Editing a nanobody against a Bacteroidaceae glycosyltransferase

The target is a glycosyltransferase family 2 protein from Bacteroidaceae.

Target sequence: MNTPLVSIIIPAYNATEYIEAMLDCIIGQTYKNIEVILINDGSTDDTLDKIQKYASLDSRIVVLDVPNGGVSHARNLGIKRAKEENLLFFFDSDDIVDAYAVEHCINYMASNHTPCGHLWV

Starting nanobody, numbered sequentially along the chain: QVQLQESGGGLVQAGGSLRLSCAASGSISSLEFMDWDRQAPGKQRELVATIYQSGSTDYADSVKGRFTISRDNAKNTVYLQMNSLKPEDTAVYYCNAYEPISENFLKGYWGQGTQVTVSS

The two are predicted to dock like this:
């Protein structure tokens, strides 16, 4: 019954080489009730263009376009944009995950009342 | 496009107070939130305080009870009142603004920074 919203937080800096493959993995998750918070951390390549293309095709994607502040700062912005006590997942721009990663984590947490291997707040 | 100008930094003795100001080039009432961050030499940029569009505020644990963020919408200015300053508060302080361009696109702007130096 309860399918809570999951916020997936992804900082990206000069990630043109691998951002598309990672986003394909995220969009293809079996768990559908997600928001994807992409932080373009002042990229100097075409990372922003690629991120914006995905955002135009999937309304679950939110883009933060900010000056370069480093990965920790970018993650904190993603957390702040999520605002509420959503379940949080953190991925790097070069991660590759199977299609069940979020669903398995949510199911594990519901069964054990403990966080799974991905971080959340 | 939002331009931010910080002021009010300087040299102060431990235990003293400073008030930082951040003047914005346009209305701050439309911004989703504004931050003060700081960065000491050789350290990572650290969130200090946030003020949201609603007027709600949030603080880093290291400054809670000593620092107060506030705003004056008529002057398009955000303030950071810093009391009971410690040498560990020495840093460049940056004002940041986050503008919702559309429902799913947030644009961030940073100021140039103002130096705060707390001597023991």
């Amino acid at each position: 019954m309860n399918t809570p919203l999951v916020s997936i937080i992804i900082p990206a800096y000069n990630a043109t080489e691998y951002i598309e493959a990672m986003l394909d993995c995220i969009i293809g998750q079996t768990y559908k009730n997600i928001e994807v918070i992409l932080i373009n951390d002042g990229s100097t390549d075409d990372t922003l263009d690629k991120i914006q293309k995905y955002a135009s095709l999937d309304s679950r994607i939110v883009v933060l376009d900010v000056p370069n502040g480093g990965v920790s700062h970018a993650r904190n912005l993603g957390i702040k944009r999520a605002k509420e006590e959503n379940l949080l997942f953190f991925f790097d721009s070069d991660d590759i995950v199977d299609a069940y990663a979020v669903e398995h984590c949510i199911n594990y947490m519901a069964s054990n009342h403990t966080p799974c291997g991905h971080l959340w707040v | 496009q939002v331009q931010l100008q910080e002021s009010g930094g300087g040299l102060v003795q431990a235990g003293g107070s400073l008030r930082l100001s951040c003047a914005a080039s346009g209305s701050i009432s439309s911004l989703e939130f504004m931050d003060w961050d700081r960065q000491a030499p050789g350290k990572q940029r650290e969130l200090v305080a946030t003020i949201y569009q609603s007027g709600s505020t949030d603080y880093a644990d290291s400054v809670k009870g000593r620092f107060t963020i506030s705003r004056d919408n008529a002057k398009n200015t955000v303030y950071l009142q810093m009391n009971s300053l410690k040498p560990e508060d020495t840093a460049v302080y940056y004002c940041n603004a986050y503008e919702p361009i559309s429902e799913n696109f947030l644009k961030g702007y940073w100021g140039q920074g103002t130096q705060v130096t707390v001597s023991s």

All changes in binding are estimated from computed structures, and none has been tested at the bench.

1. What does p.Asn104Phe do in the nanobody's CDR3 loop? Prediction: it is expected to diminish binding. Both residues form a backbone hydrogen bond with target Val63, and the new ring also touches target Ser59. Elsewhere, binder Phe33 picks up target Leu77 while binder Arg45 loses target His73. These exchanges do not clearly explain the loss, and the starting design stays.

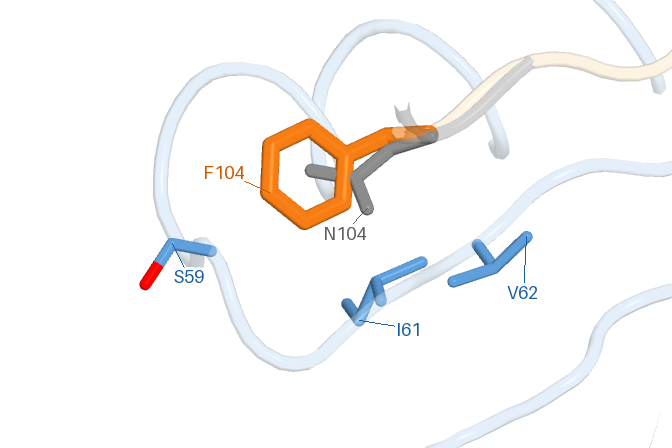
The p.Asn104Phe edit, with the old side chain in gray, the new one in orange, and target Ser59, Ile61 and Val62 in blue. In every panel, a dashed line is a polar contact in that particular model; the text goes by what most predictions agree on, which may be fewer bonds.

2. How does p.Thr50Gln fare in CDR2? Prediction: modeled binding is greatly diminished. Threonine rests against target Lys80 and hydrogen bonds to it, whereas the longer glutamine bonds to target Asn76. The pose shifts, and binder Phe33 and Tyr52 lose Lys80 too. The short side chain probably helps seat the nanobody around that lysine, and it is retained.

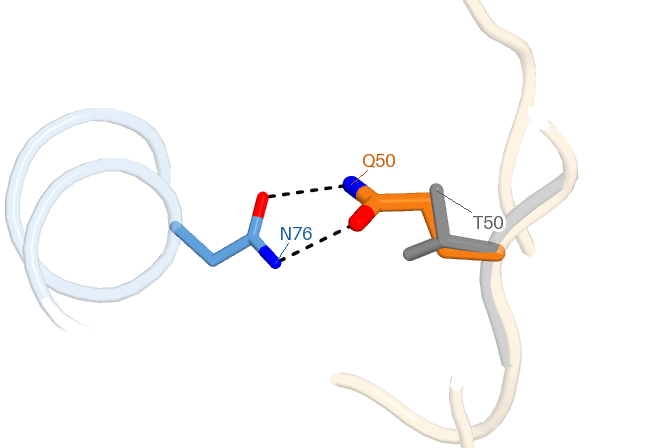
The p.Thr50Gln edit near target Asn76, with the old binder overlaid on the new pose.

3. What happens when CDR3 takes p.Tyr98Gln, p.Asn104Ala and p.Leu106Arg together? Prediction: the trio is predicted to diminish binding and is dropped. Position 98 trades target Val66 and Leu77 for Leu64, while Ala104 keeps the backbone bond. Arg106 brings a positive charge close to target Arg81. Repulsion and lost aromatic contact are both plausible costs, but this mutant cannot separate them.

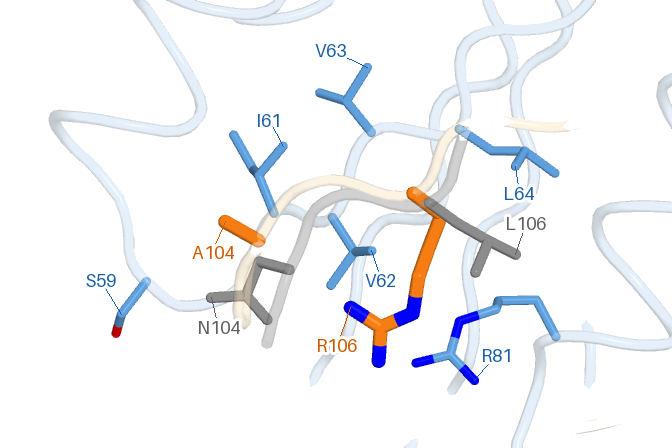
The p.Leu106Arg and p.Asn104Ala edits beside target Val62, Val63, Leu64 and Arg81.

4. Does side-chain branching matter in the CDR3 edit p.Leu106Ile? Prediction: the edit boosts computed binding. Isoleucine preserves leucine's backbone bonds to target Val63 and Asp65 and its contact with Leu64, all on one strand. It also reaches Arg81 on a target helix, which may mean a closer fit in this setting. This mutant becomes the best design so far.

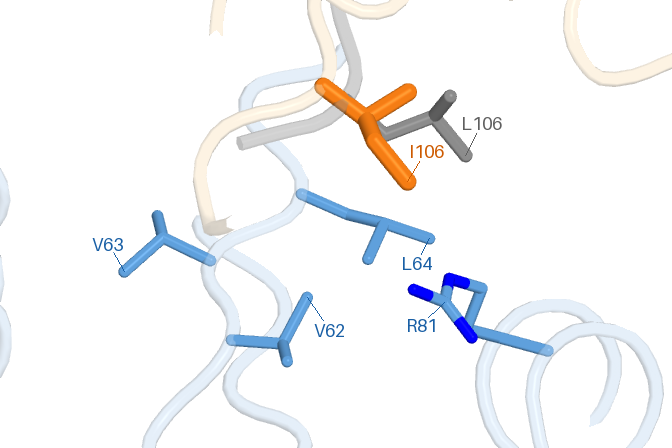
The p.Leu106Ile edit with target Val62, Val63, Leu64 and Arg81.

5. What comes of adding a hydroxyl next door with p.Phe105Tyr? Prediction: this is expected to boost binding. The ring still lies against target Val63 and Asp65, though it no longer meets Gln52. Tyrosine adds a hydrogen bond to Asp65, whose carboxylate is a natural partner for a hydroxyl. That bond likely explains the gain, and Tyr105 is carried forward with Ile106.

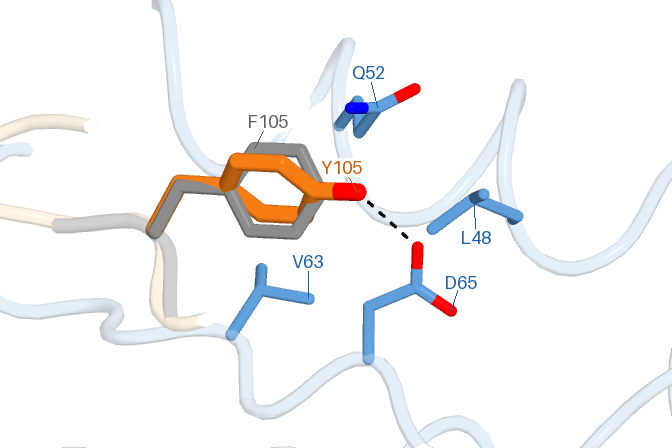
The p.Phe105Tyr edit among target Leu48, Gln52, Val63 and Asp65.

6. How does CDR3 respond to p.Gly108Phe? Prediction: binding is sharply diminished in the model. Glycine contributes a backbone hydrogen bond to target Asp65. Phenylalanine keeps it and spreads over target Leu64, Asp65, Val66 and Leu77, but binder Tyr98 loses Val66 and binder Phe33 loses Leu77. The ring seems to gain its contacts by crowding out others, so glycine stays.

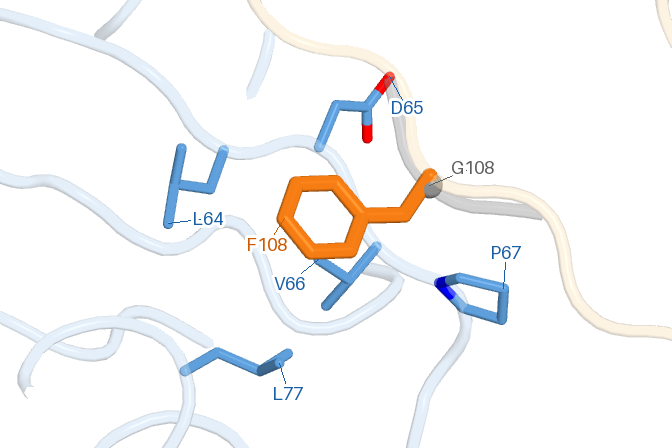
The p.Gly108Phe edit with target Leu64, Asp65, Val66, Pro67 and Leu77.

7. What about a polar residue there, p.Gly108Asn? Prediction: this too is expected to diminish binding greatly. Asparagine retains the backbone bond and touches target Val66 and Pro67. The same binder Tyr98 and Phe33 contacts disappear, and binder Trp110 loses target Asn68. Space, more than polarity, appears to be the problem, and the edit is discarded.

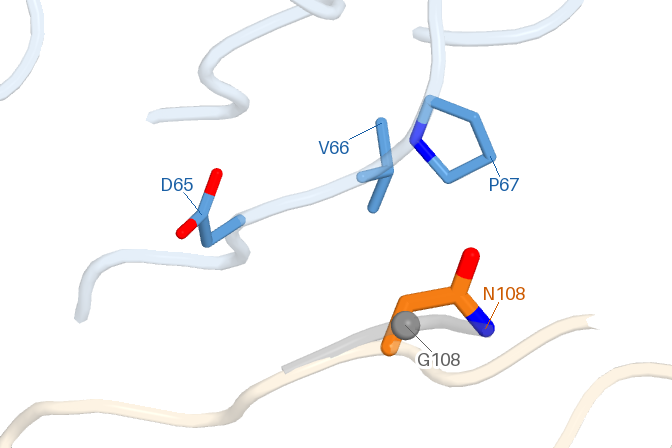
The p.Gly108Asn edit beside target Asp65, Val66 and Pro67.

8. What follows from p.Thr57Leu in CDR2 plus p.Asn96Asp and p.Asn104Arg in CDR3? Prediction: together they boost modeled binding, and all three join the best design so far. Position 57 has no consistent target contact before or after, and Asp96 only grazes target His73. Arg104 keeps the backbone bond to target Val63, lies along Ser59 and Val62, and hydrogen bonds to the target backbone at Ala55, Asp58 and Ile61. Arginine's reach and multiple donors suit backbone carbonyls, though its contribution is not isolated here.

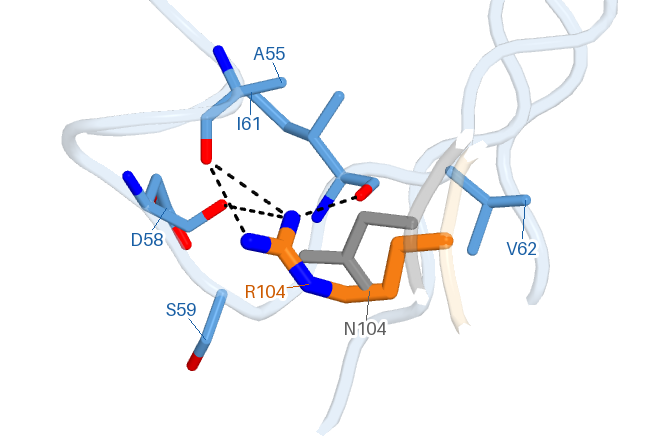
The p.Asn104Arg edit with target Ala55, Asp58, Ser59, Ile61 and Val62.

9. What is the effect of p.Asp35Trp in CDR1? Prediction: it is predicted to diminish binding. Aspartate's salt bridge to target Lys80 gives way to ring contacts with target His73, Asn76, Leu77 and Lys80. The binder's own Asp58 now pairs with that lysine, but binder Thr50 loses its hydrogen bond to it, and binder Lys107 loses its salt bridge to target Asp65. The added surface apparently cannot repay the disturbed polar network, so Asp35 remains.

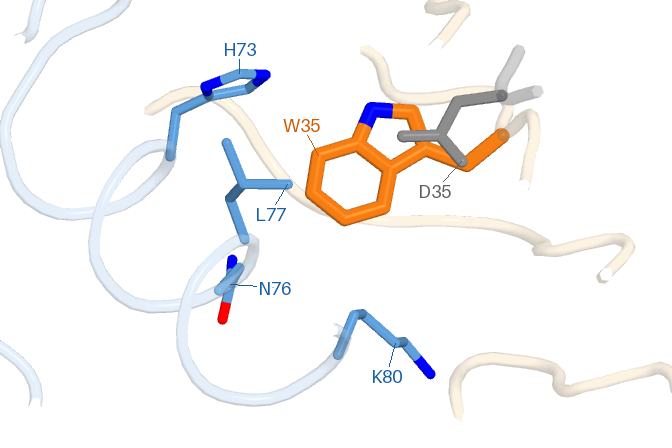
The p.Asp35Trp edit against target His73, Asn76, Leu77 and Lys80.

10. How do p.Glu103Asp, p.Tyr105Phe and p.Ile106Asp combine in CDR3? Prediction: computed binding is diminished, and none is kept. Asp103 gains a backbone-mediated hydrogen bond to target Arg81, while Phe105 gives up the hydroxyl bond to target Asp65. Asp106 leaves target Leu64 and forms a salt bridge with Arg81, but binder Glu32 loses its own. The new charge pair may simply replace an old one while other contacts are sacrificed.

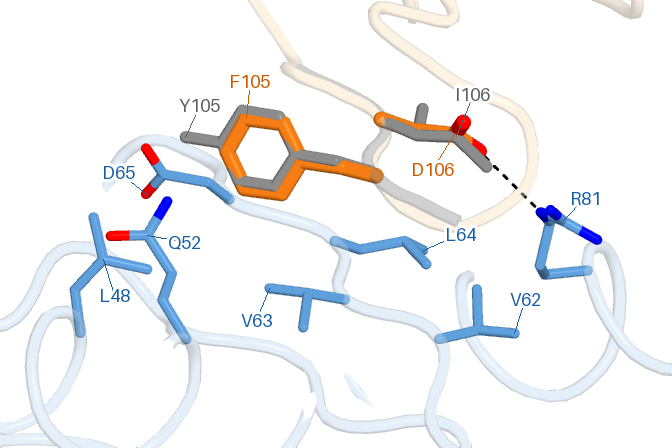
The p.Ile106Asp and p.Tyr105Phe edits near target Val63, Leu64, Asp65 and Arg81.

11. What do p.Phe33Trp, p.Tyr52Phe and p.Glu103Pro do, one in each CDR? Prediction: modeled binding is about unchanged. Trp33 holds target Lys80 and swaps Leu77 for Arg81. Phe52 meets Lys80 as tyrosine did, and position 103 still only brushes Arg81. These sites look tolerant, although opposing effects could cancel. The best design so far stands.

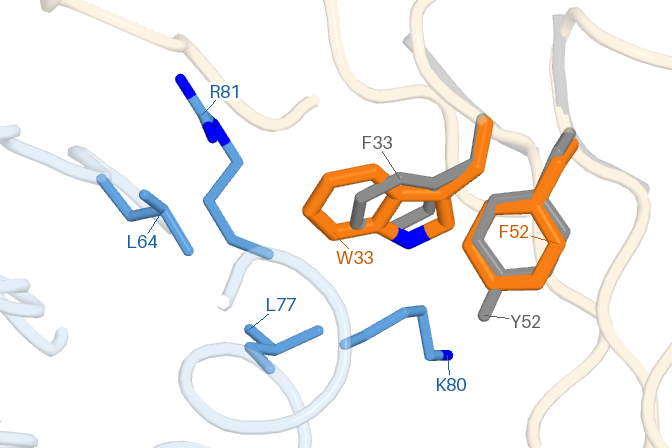
The p.Phe33Trp and p.Tyr52Phe edits with target Leu64, Leu77, Lys80 and Arg81.

12. What if p.Ile106Leu restores the original CDR3 residue? Prediction: binding is expected to hold roughly steady, and Ile106 stays. Leucine keeps the backbone bonds and target Leu64 but loses target Arg81. Isoleucine's earlier advantage may depend on its neighbors, since binder positions 104 and 105 have both changed in the meantime.

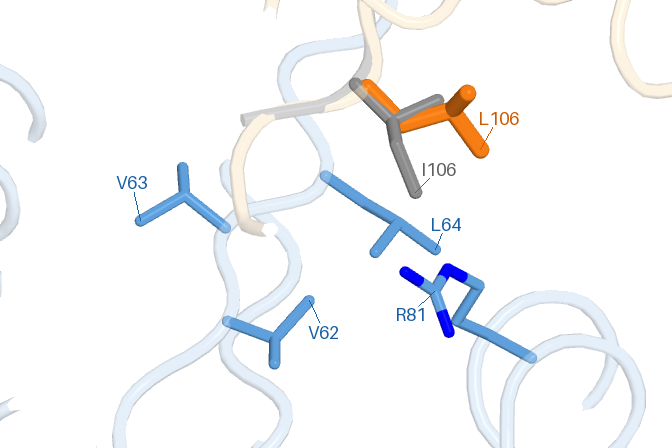
The p.Ile106Leu edit beside target Val62, Val63, Leu64 and Arg81.

13. How does the aromatic-to-aliphatic edit p.Tyr105Ile play out in CDR3? Prediction: it severely diminishes computed binding. Isoleucine only skims target Gln52 and Val63 and loses the side-chain interactions with Asp65. Neighboring binder Arg104 also loses target Asp58 and Val62, despite added contact with Ile61. The flat ring may steady this whole stretch of loop, and tyrosine is retained.

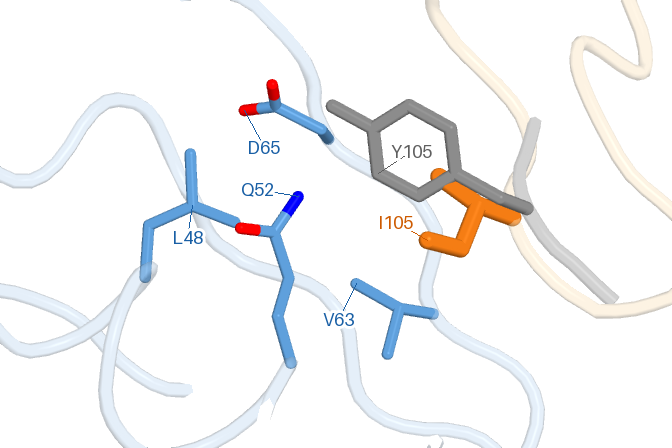
The p.Tyr105Ile edit among target Leu48, Gln52, Val63 and Asp65.

14. Where do p.Phe33Trp, p.Gln53Arg and p.Ile106Leu lead? Prediction: they leave modeled binding much the same and are not adopted. Trp33 keeps target Lys80 without Leu77, and CDR2 position 53 makes no lasting target contact either way. Binder residues 106 and 32 both lose target Arg81. New hydrogen bonds, from binder Glu103 to Arg81 and binder Tyr105 to target Gln52, may compensate.

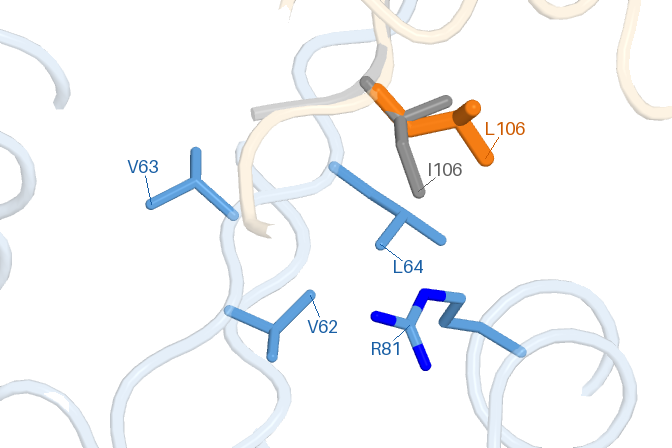
The p.Ile106Leu edit in this mutant, with target Val62, Val63, Leu64 and Arg81.

15. What does a branched side chain do in the CDR3 edit p.Gly108Ile? Prediction: it is expected to diminish binding steeply. The backbone bond to target Asp65 survives, and isoleucine touches target Val66 and Leu77. Once again, binder Tyr98 and Phe33 lose those very partners, which supports the crowding explanation. Glycine keeps its place.

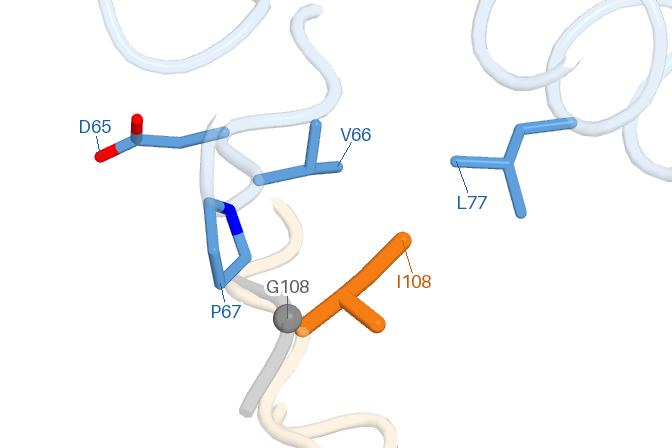
The p.Gly108Ile edit with target Asp65, Val66, Pro67 and Leu77.

16. What happens when p.Phe33Asn replaces a CDR1 ring with an amide? Prediction: computed binding hardly moves. Phenylalanine leans on target Leu77 and Lys80, whereas asparagine scarcely reaches Lys80. Binder Thr50 and Tyr98 also lose some packing. The contacts do not explain why this costs so little, but the ring appears dispensable. With nothing gained, Phe33 stays.

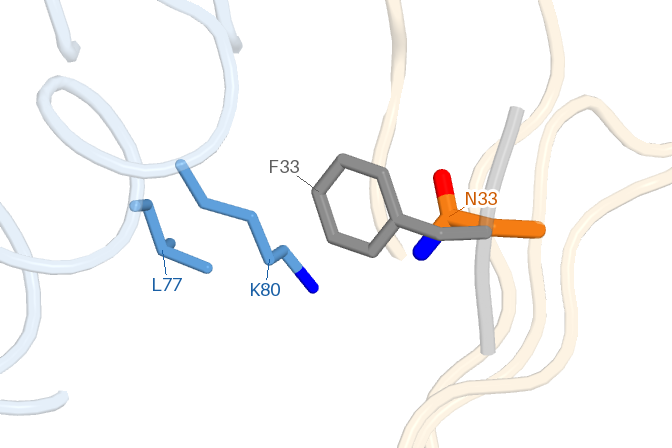
The p.Phe33Asn edit near target Leu77 and Lys80.

17. How does p.Arg104Tyr fare in CDR3? Prediction: modeled binding is greatly diminished. Tyrosine keeps the backbone bond to target Val63 and the contact with Ser59, but loses Val62 and the hydrogen bonds to Ala55, Asp58 and Ile61. This single edit suggests that arginine's bonding network matters and that a ring cannot reproduce it. Arg104 is kept.

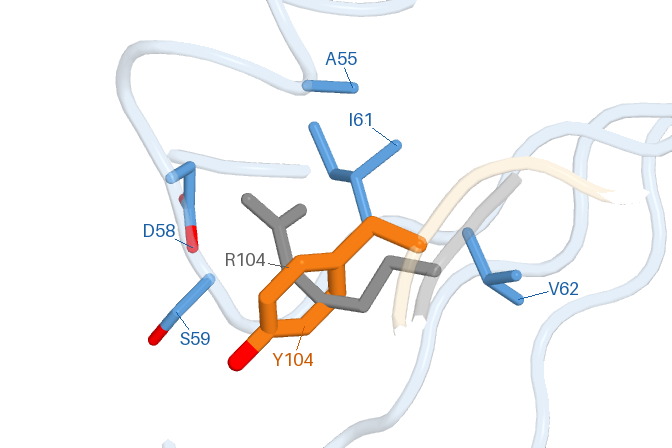
The p.Arg104Tyr edit with target Ala55, Asp58, Ser59, Ile61 and Val62.

18. What results from the adjacent CDR3 edits p.Arg104Phe, p.Tyr105Val and p.Ile106Arg? Prediction: they are expected to diminish binding drastically and are set aside. The previous residues lined the target strand around Val63, but this mutant cannot be placed reliably, so its contacts are unknown. Earlier mutants suggest lost hydrogen bonds, a missing ring at 105 and repulsion from target Arg81 as possible causes.

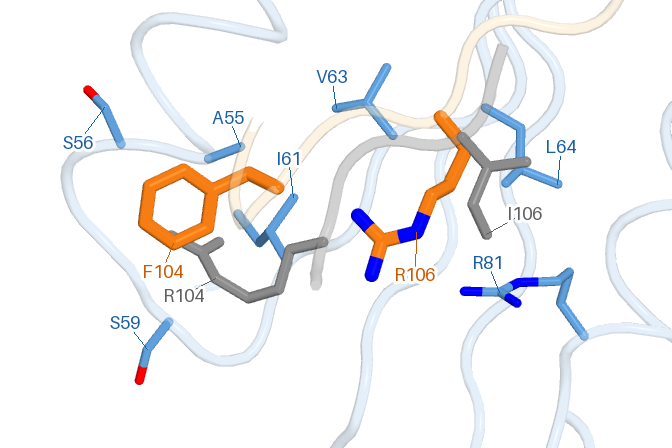
The p.Arg104Phe and p.Ile106Arg edits, drawn with target Ala55, Ser59, Ile61, Val63, Leu64 and Arg81.

The best design overall is mutant 8, carrying p.Thr57Leu, p.Asn96Asp, p.Asn104Arg, p.Phe105Tyr and p.Leu106Ile. Together these edits are predicted to boost binding greatly over the start, and the interface is modeled with confidence.

Final sequence: QVQLQESGGGLVQAGGSLRLSCAASGSISSLEFMDWDRQAPGKQRELVATIYQSGSLDYADSVKGRFTISRDNAKNTVYLQMNSLKPEDTAVYYCDAYEPISERYIKGYWGQGTQVTVSS

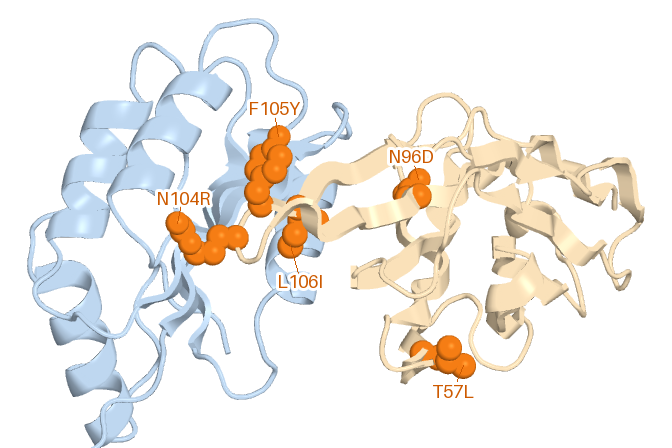
The final complex, with the target in pale blue, the binder in pale orange and side chains that differ from the start as orange spheres.

What does this target want from a binder? The predictions favor a CDR3 that pairs its backbone with target Val63 and Asp65 through binder positions 104, 106 and 108. Along that stretch, they favor arginine at 104 to reach the target backbone, tyrosine at 105 to cover the strand and bond to Asp65, isoleucine or leucine at 106 against target Leu64, and glycine at 108.

On the neighboring target helix, the favored design holds Lys80 with binder Asp35 and the short, polar Thr50, while binder position 33 is more forgiving. It also retains salt bridges from binder Glu32 and Lys107 to target Arg81 and Asp65, respectively. Binder Tyr98 covers target Val66 and Leu77, and framework Asp37, Arg45 and Trp110 meet target His73, although none of these supporting residues was edited alone.

The predictions argue against adding a side chain at binder position 108, an aromatic ring at 104, isoleucine at 105, glutamine at 50 and tryptophan at 35. Charge at 106 also looks unfavorable, though it appears only alongside other edits. Above all, they discourage new contacts that come at the expense of the network already in place.